# Side-chain preferences at an antibody interface with a cyanobacterial HEPN protein

The target is a HEPN domain-containing protein from Cyanophyceae, and the sequence considered here may be a single domain of it.

Target sequence: MKPKSQKLIAKAQESYQAAQVLNEQGFYDFAASRAYYGMFYIAEAFLWEQDLTFSSHGAVIAAFGRDIAKKWIVPLEFHRFLINAQNKRATADYSVDDDLKITDVEVEILLDHCQQFISFATENL

The site is mostly helical. It includes a largely hydrophobic patch formed by target Phe46, Ile68, Ile73 and Leu125, a loop bearing Trp72, the basic residues Arg66 and Lys70, and a helical stretch from Leu76 to Ile83. The binder is an antibody Fv, numbered sequentially along each chain.

Starting sequences: VH: QVQLVQSGAEVKKPGSSVKVSCKASGGTSKSYSASWVRQAPGQGLEYLGEVAAVFGKTNYNKKFKGRVTITADKSTSTAYMELSSLRSEDTAVYYCARTEGSEGPYEEGKQYWGQGTMVTVSS VL: DVVMTQSPLSLPVTLGQPASISCRSSQSLEIFMGNSDLNWFQQRPGQSPRRLIYKASTRDSGVPDRFSGSGSGTDFTLKISRVEAEDVGVYYCMQDLHAPATFGQGTKLEIK

The two are predicted to dock like this:
């Protein structure tokens, strides 16, 4: 495992812990955002093991699908998890519409997916 | 520019094993996958499995699970496919394919194919 | 395993005329970004396969623009706008989204 990948996994762990605290305090929008970043840092760790970096979230997510998930380096569903998490983060960060608010149930799903990303990276990188 | 050269044709008896090599030459990326596909005489293409070279992660067609082993040697840019417990129905041309990583996030990397290796299994 | 079903299996065509090959998958090949993970291959007589199309509609490098792919989800089509003599061969659809990767049965294109 490269040093930057190790640091990215550590950032993912911190982001996951922050998401748990925010969820416990009822800050579901912020919790969703931190859970997404946890998964995003893991995606960057896998890509960095192949000497790949990208400057946008969309590029990271696309490359993670192409180079990692489609190559069965991680479960294919992780690409779906990451895309869904980005969509929830975008809603949480910019929407003030009460009909679009992130629920505690949705945060628990994002936390579960984030934990799966971190556990998989820890075991396989 | 990249060329894949496979090892030569083989004639094998039932119950034996065969190991086919596939060597890449020319400029290549650090990240690639190596896939193996076979074609029985007069038949279609059949996927055996692949390896992601950087991670060593393999995926096998369950039809061949337990009989196929795919490896990659990064130092020699060579992929291998070994098929054990050979049967007459394993008689086929075996192709390797290499898909290289792409620097662009939305494009597929270039794909190269070996010339094929005829494996004949007969008593 | 995902079953890939091609139609027709034999396709005689007159030079200069269009050709169309259908492929259907037993499971959706759609990925979340609106693309479908469907590939088309050409195998000329006596040659190794060659990728023509990936992500259902994107031509691979060096593939003539008379080849086009379309479709999404479970139903896909390869079209050749004007068939040339060099297009003779067998065409395969293939999915590599769900493990293991699987091919269609092949469509043999011949000049009549």

Each candidate is compared with the template, meaning the best design up to that point. None of these antibodies has been made or assayed, so all structures and effects on binding are computed.

## CDR-H3, CDR-L1 and the target helices

The first candidate combines heavy-chain E108D with light-chain S36N. Glu108 lies against target Arg66 and forms a salt bridge with Lys70, whereas Ser36 has no stable contact. The pair comes out behind in the prediction. No reliable bound structure emerges, although the shorter aspartate may reach the lysine less easily.

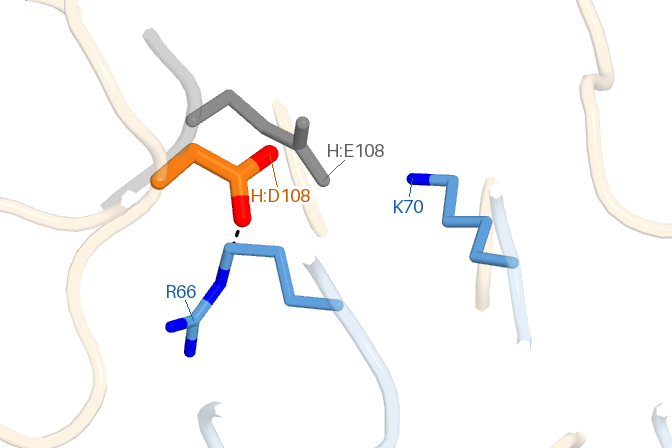
Heavy-chain E108D is shown with the old side chain in gray, the new one in orange, and target Arg66 and Lys70 in blue. The close-ups each come from a single predicted structure, whose polar contacts are dashed; the text follows the consensus of the predictions, so the two can differ.

Light-chain F32Y and A101P alter a ring that rests on target Arg80 and Ile83 and an alanine without a steady partner. Together they are predicted to weaken binding, and the starting design remains the template. The antibody's placement is uncertain, so contacts cannot show whether the added hydroxyl or the proline is responsible.

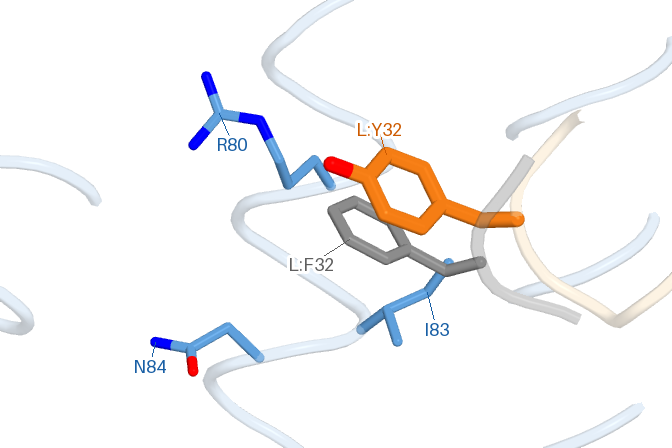
Light-chain F32Y appears beside target Arg80, Ile83 and Asn84.

Heavy-chain G101P and E103K replace two CDR-H3 residues that make no consistent contact with the target. The modelled interface improves greatly, and this candidate becomes the template. Pro101 only grazes target Gln50, Leu52 and Asp67, and Lys103 is similarly peripheral to Asp51, Leu52 and Phe54. Elsewhere, heavy-chain Val54 now meets target Glu49, heavy-chain Ser31 hydrogen-bonds to the backbone of target Gln50, and the backbone of light-chain Leu97 bonds to target Trp72. Proline may stiffen the loop, and lysine may relieve repulsion near target Asp51, but their contributions cannot be separated.

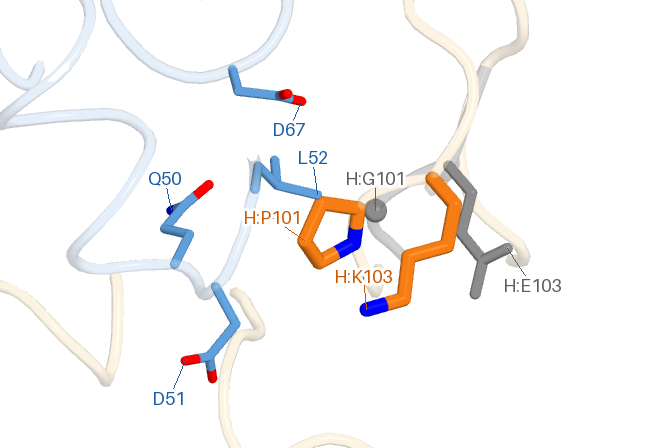
Heavy-chain G101P and E103K are drawn with target Gln50, Asp51, Leu52 and Asp67.

## The hydrophobic patch and the Trp72 loop

The next candidate introduces two tyrosines, heavy-chain F55Y and light-chain L97Y. Phe55 sits among target Phe46, Glu49, Gln50, Ile68, Ile73 and Leu125, while Leu97 touches target Leu76 and makes the backbone bond to Trp72. The change is computed to be unfavorable. Tyr55 keeps its neighbors and adds a hydrogen bond to the Phe46 backbone, and Tyr97 retains Leu76 but loses the Trp72 bond. That loss, or the cost of burying a hydroxyl, may outweigh the new bond.

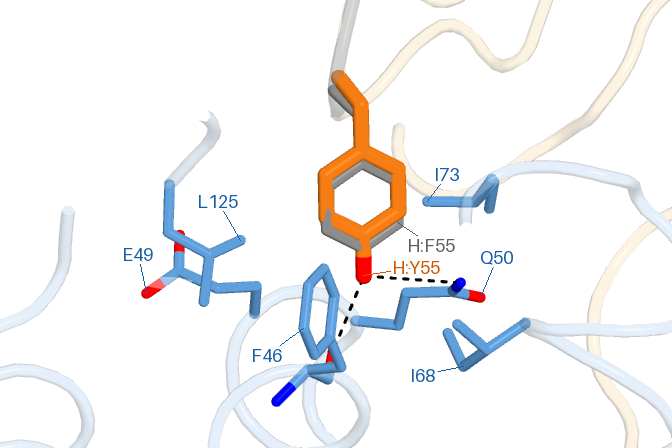
Heavy-chain F55Y is shown among target Phe46, Glu49, Gln50, Ile68, Ile73 and Leu125.

Light-chain M33E, A99K and A101P come together. Met33 contacts target His79 and Ile83, Ala99 rests on target Trp72, and Ala101 just reaches the same tryptophan. Predicted binding is essentially unchanged, and the template is retained. Glu33 only brushes target Ala62 and His79, Lys99 and Pro101 both lie against Trp72, and light-chain Leu97 loses its backbone bond. Gains and losses plausibly cancel.

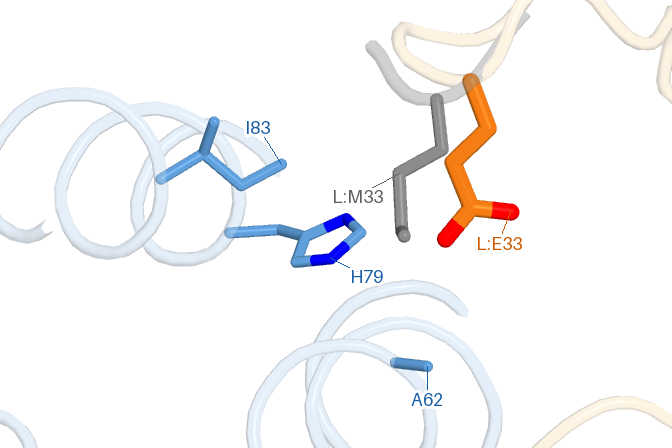
Light-chain M33E appears with target Ala62, His79 and Ile83.

Heavy-chain E50V and S102W affect a glutamate adjoining target Trp72 and a serine whose backbone hydrogen-bonds to target Arg66. This candidate is expected to reduce affinity sharply. It yields no dependable complex, leaving the cause open, though a bulky tryptophan might disturb the path of CDR-H3 around the arginine.

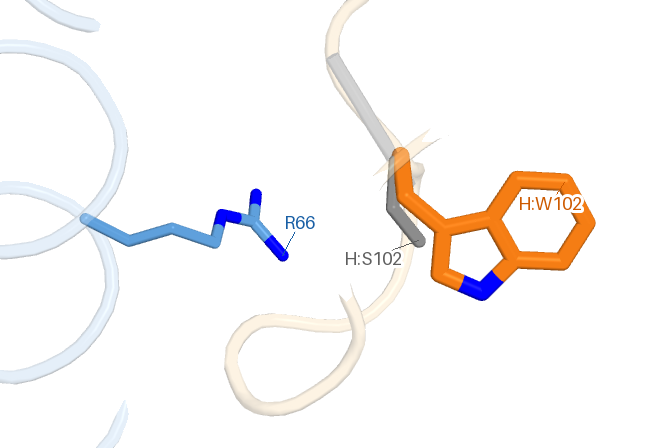
Heavy-chain S102W is shown next to target Arg66.

## Around Arg66 and the helix bearing His79

Heavy-chain P101D is paired with light-chain F32Y and D96Y. Pro101 lightly contacts target Gln50, Leu52 and Asp67, Phe32 lies on Arg80 and Ile83, and Asp96 is now only marginally in touch with Lys70 and Trp72. The combination falls far behind in the prediction. Its binding geometry is unresolved, but an aspartate at position 101 would remove the proline's restraint and bring negative charge near target Asp67. F32Y has now appeared in two unfavorable candidates, neither of which isolates it.

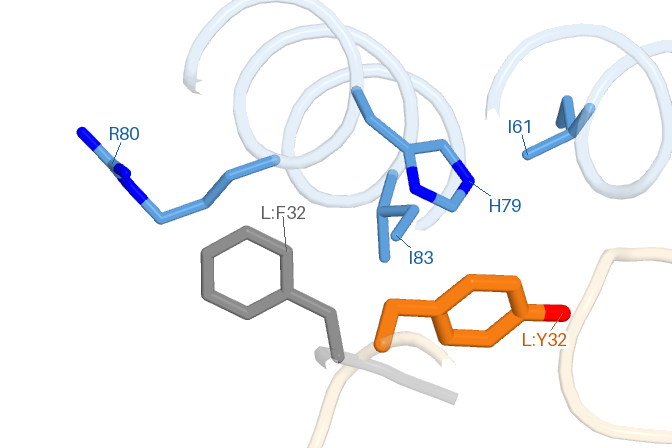
Light-chain F32Y is drawn with target Ile61, His79, Arg80 and Ile83.

Two aspartates enter through heavy-chain G104D and light-chain M33D. Gly104 bonds through its backbone to target Arg66, and Met33 leans on His79 and Ile83. The mutations are predicted to strengthen binding, and both are carried forward. Asp104 preserves the backbone bond, while Asp33 scarcely reaches Ile83. Heavy-chain Pro105 gains target Ala63 but loses its bond to Arg66, and light-chain Phe32 exchanges target Ile83 for Leu76 and Glu77. Added negative charge may suit this basic region, although neither aspartate forms a salt bridge.

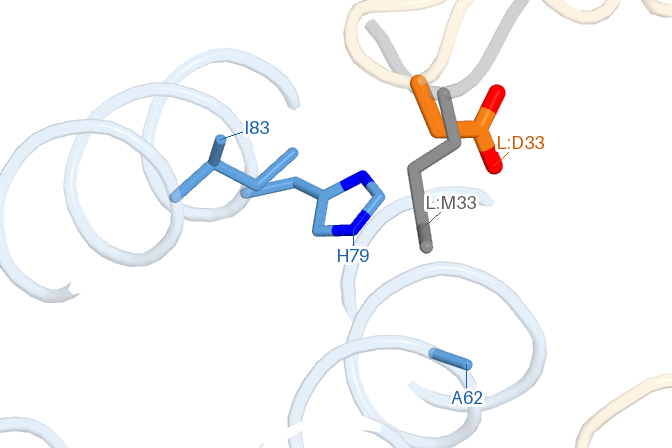
Light-chain M33D is shown near target Ala62, His79 and Ile83.

## Aromatic contacts of both chains

Heavy-chain Y106V and light-chain F32Q each remove a ring. Tyr106 covers target Ala62, and Phe32 spans Leu76, Glu77, His79 and Arg80. The modelled interface deteriorates. Val106 leaves Ala62 and only skims Arg66, while Gln32 contacts Arg80 and Ile83. Heavy-chain Ala52 picks up target Ile73, but this apparently does not compensate for the lost aromatic surfaces.

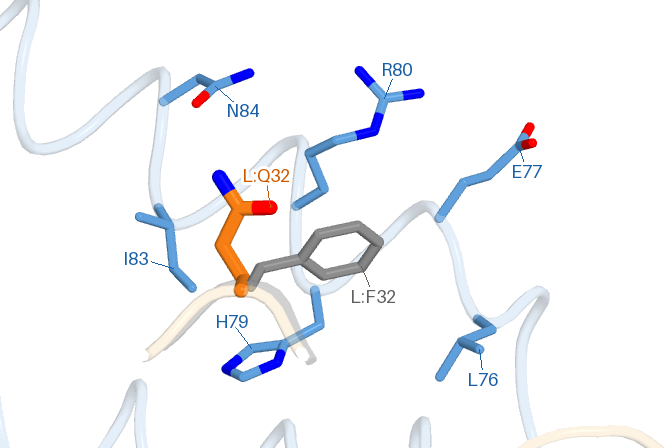
Light-chain F32Q appears with target Leu76, Glu77, His79, Arg80, Ile83 and Asn84.

Heavy-chain F55W and T99Q enlarge the phenylalanine in the hydrophobic patch and a threonine at the edge of target Lys71. This candidate comes out behind in the prediction. Trp55 hydrogen-bonds to target Gln50 but no longer meets Ile68, and Gln99 stays peripheral. Heavy-chain Val54 loses target Glu49, and light-chain Leu97 loses its bond to target Trp72, suggesting that the larger ring may shift the antibody on the site.

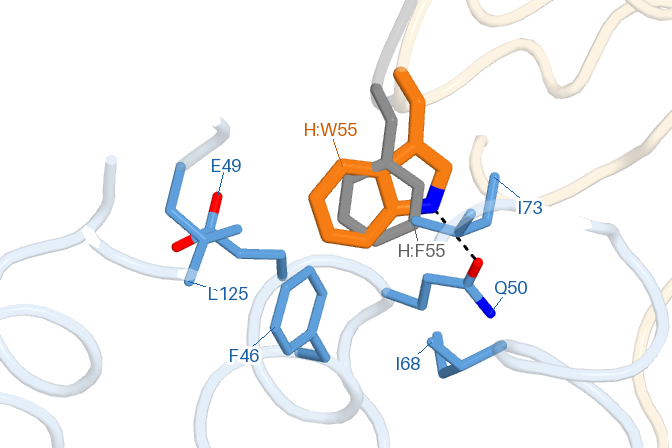
Heavy-chain F55W is drawn among target Phe46, Glu49, Gln50, Ile68, Ile73 and Leu125.

## CDR-L1 and CDR-H2 around Lys70 and Trp72

Heavy-chain S33T accompanies light-chain I31D and D33Q. Ser33 has only glancing contact with target Lys71, Ile31 lies along Lys70, and Asp33 sits at the fringe of Ile83. The set is expected to enhance affinity and becomes the template. Asp31 keeps the contact with Lys70 and adds a salt bridge, Gln33 reaches both His79 and Ile83, and Thr33 remains marginal. Heavy-chain Ala52 also gains contact with target Ile73. Charge pairing and restored packing against the helix are both plausible explanations.

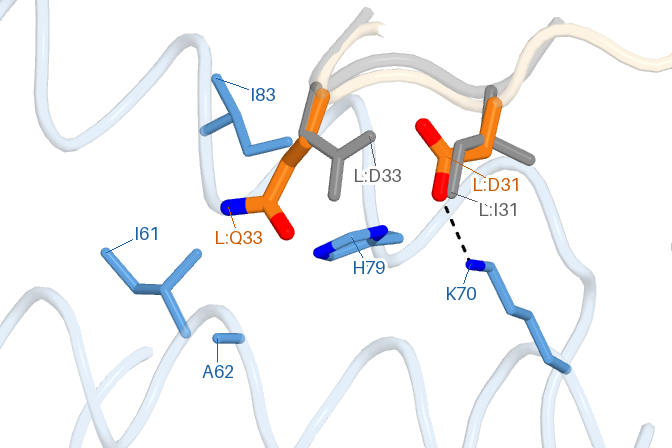
Light-chain I31D and D33Q are shown with target Ile61, Ala62, Lys70, His79 and Ile83.

Heavy-chain E50W and Y106I are combined with light-chain Q33L. In the template, Glu50 touches target Trp72, Tyr106 touches Ala62, and Gln33 touches His79 and Ile83. The result is computed to be unfavorable. Trp50 adds target Lys71 and Leu33 adds Ala62, but Ile106 leaves Ala62 and hardly reaches Arg66. Heavy-chain Pro105 regains its bond to target Arg66 while losing Ala63. As with valine, a branched aliphatic side chain may be a poor substitute for the ring at position 106.

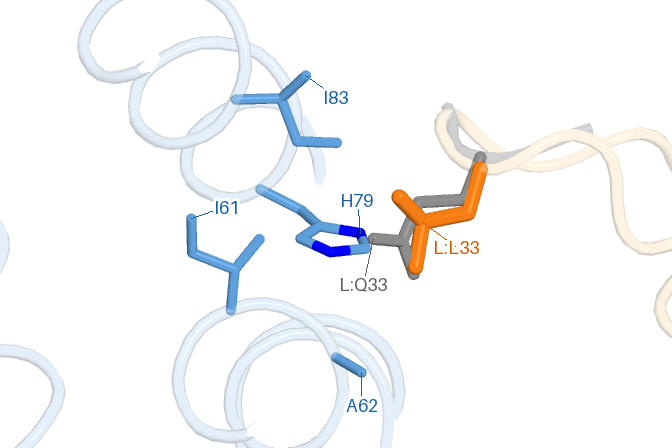
Light-chain Q33L appears beside target Ile61, Ala62, His79 and Ile83.

Heavy-chain F55M and N59R alter the ring in the hydrophobic patch and an asparagine that rests on target Trp72 and bonds to its backbone. Binding is predicted to weaken. Met55 keeps only target Gln50, Ile73 and Leu125, while Arg59 stays against Trp72 but bonds to the Lys70 backbone instead. Heavy-chain Ser31 and Tyr106 gain hydrogen bonds, yet heavy-chain Val54 loses target Glu49, and light-chain Leu97 loses its Lys70 contact and Trp72 bond. Flexible methionine probably fills the patch less completely than phenylalanine.

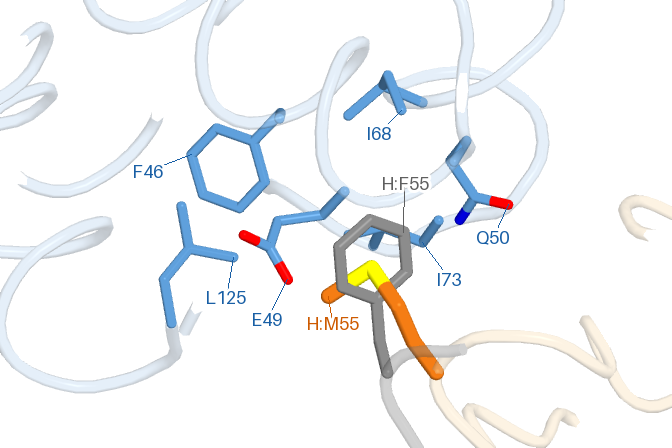
Heavy-chain F55M is shown with target Phe46, Glu49, Gln50, Ile68, Ile73 and Leu125.

Light-chain Q33L and D37Y replace the glutamine on target His79 and Ile83 and an aspartate salt-bridged to target Lys70. The modelled interface deteriorates, so the template stands. Leu33 preserves the glutamine's contacts, whereas Tyr37 touches Lys70 without pairing with its charge. Light-chain Asp31 and Phe32 also lose packing against target Lys70 and Glu77, respectively. The missing salt bridge is the likelier cause, though leucine cannot be excluded.

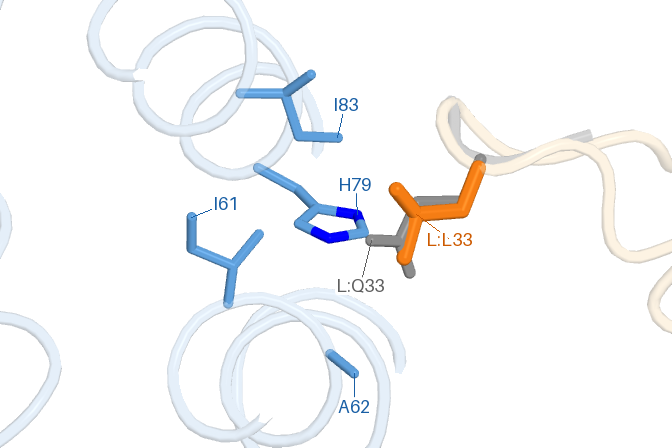
Light-chain Q33L is drawn against target Ile61, Ala62, His79 and Ile83.

## The interface as a whole

The highest-ranked design carries heavy-chain S33T, G101P, E103K and G104D with light-chain I31D and M33Q, and it comes out far ahead of the start in the prediction.

Its sequences: VH: QVQLVQSGAEVKKPGSSVKVSCKASGGTSKSYTASWVRQAPGQGLEYLGEVAAVFGKTNYNKKFKGRVTITADKSTSTAYMELSSLRSEDTAVYYCARTEPSKDPYEEGKQYWGQGTMVTVSS VL: DVVMTQSPLSLPVTLGQPASISCRSSQSLEDFQGNSDLNWFQQRPGQSPRRLIYKASTRDSGVPDRFSGSGSGTDFTLKISRVEAEDVGVYYCMQDLHAPATFGQGTKLEIK

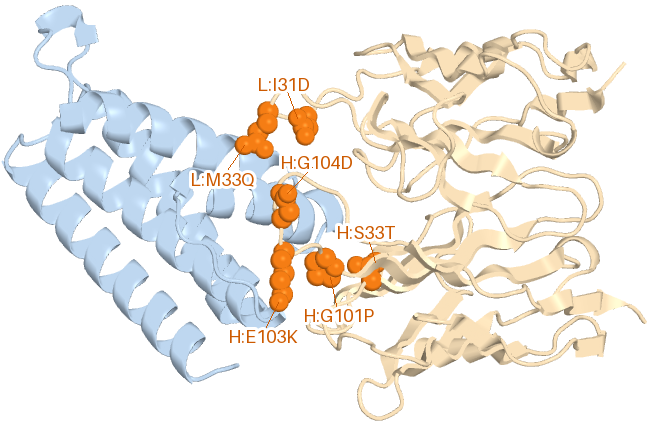
The whole complex shows the target in pale blue and the binder in pale orange, with side chains that differ from the start as orange spheres.

Because every candidate changes several residues, preferences at single positions remain inferences. In the heavy chain, the predictions favor phenylalanine at position 55 for the hydrophobic patch and tyrosine at 106 against target Ala62. They also favor a CDR-H3 containing Pro101 and Lys103, in which Pro105 lies on target Phe54, Ala59 and Ala63, and the backbones of residues 102, 104 and 107 bond to target Arg66.

In the light chain, the predictions favor aspartates at 31 and 37 to pair with target Lys70, with Phe32 and Gln33 along the helix from Leu76 to Ile83. Target Trp72 is shared between light-chain Leu97 and Ala99 and heavy-chain Glu50 and Asn59.

The predictions argue against replacing the rings at heavy-chain 55 and 106 or light-chain 32, and against giving up a salt bridge to Lys70. The largest computed losses accompany heavy-chain E50V with S102W, and heavy-chain P101D with light-chain F32Y and D96Y. Across the series, extra bulk or a new hydrogen bond tends not to be favored when it costs existing contacts.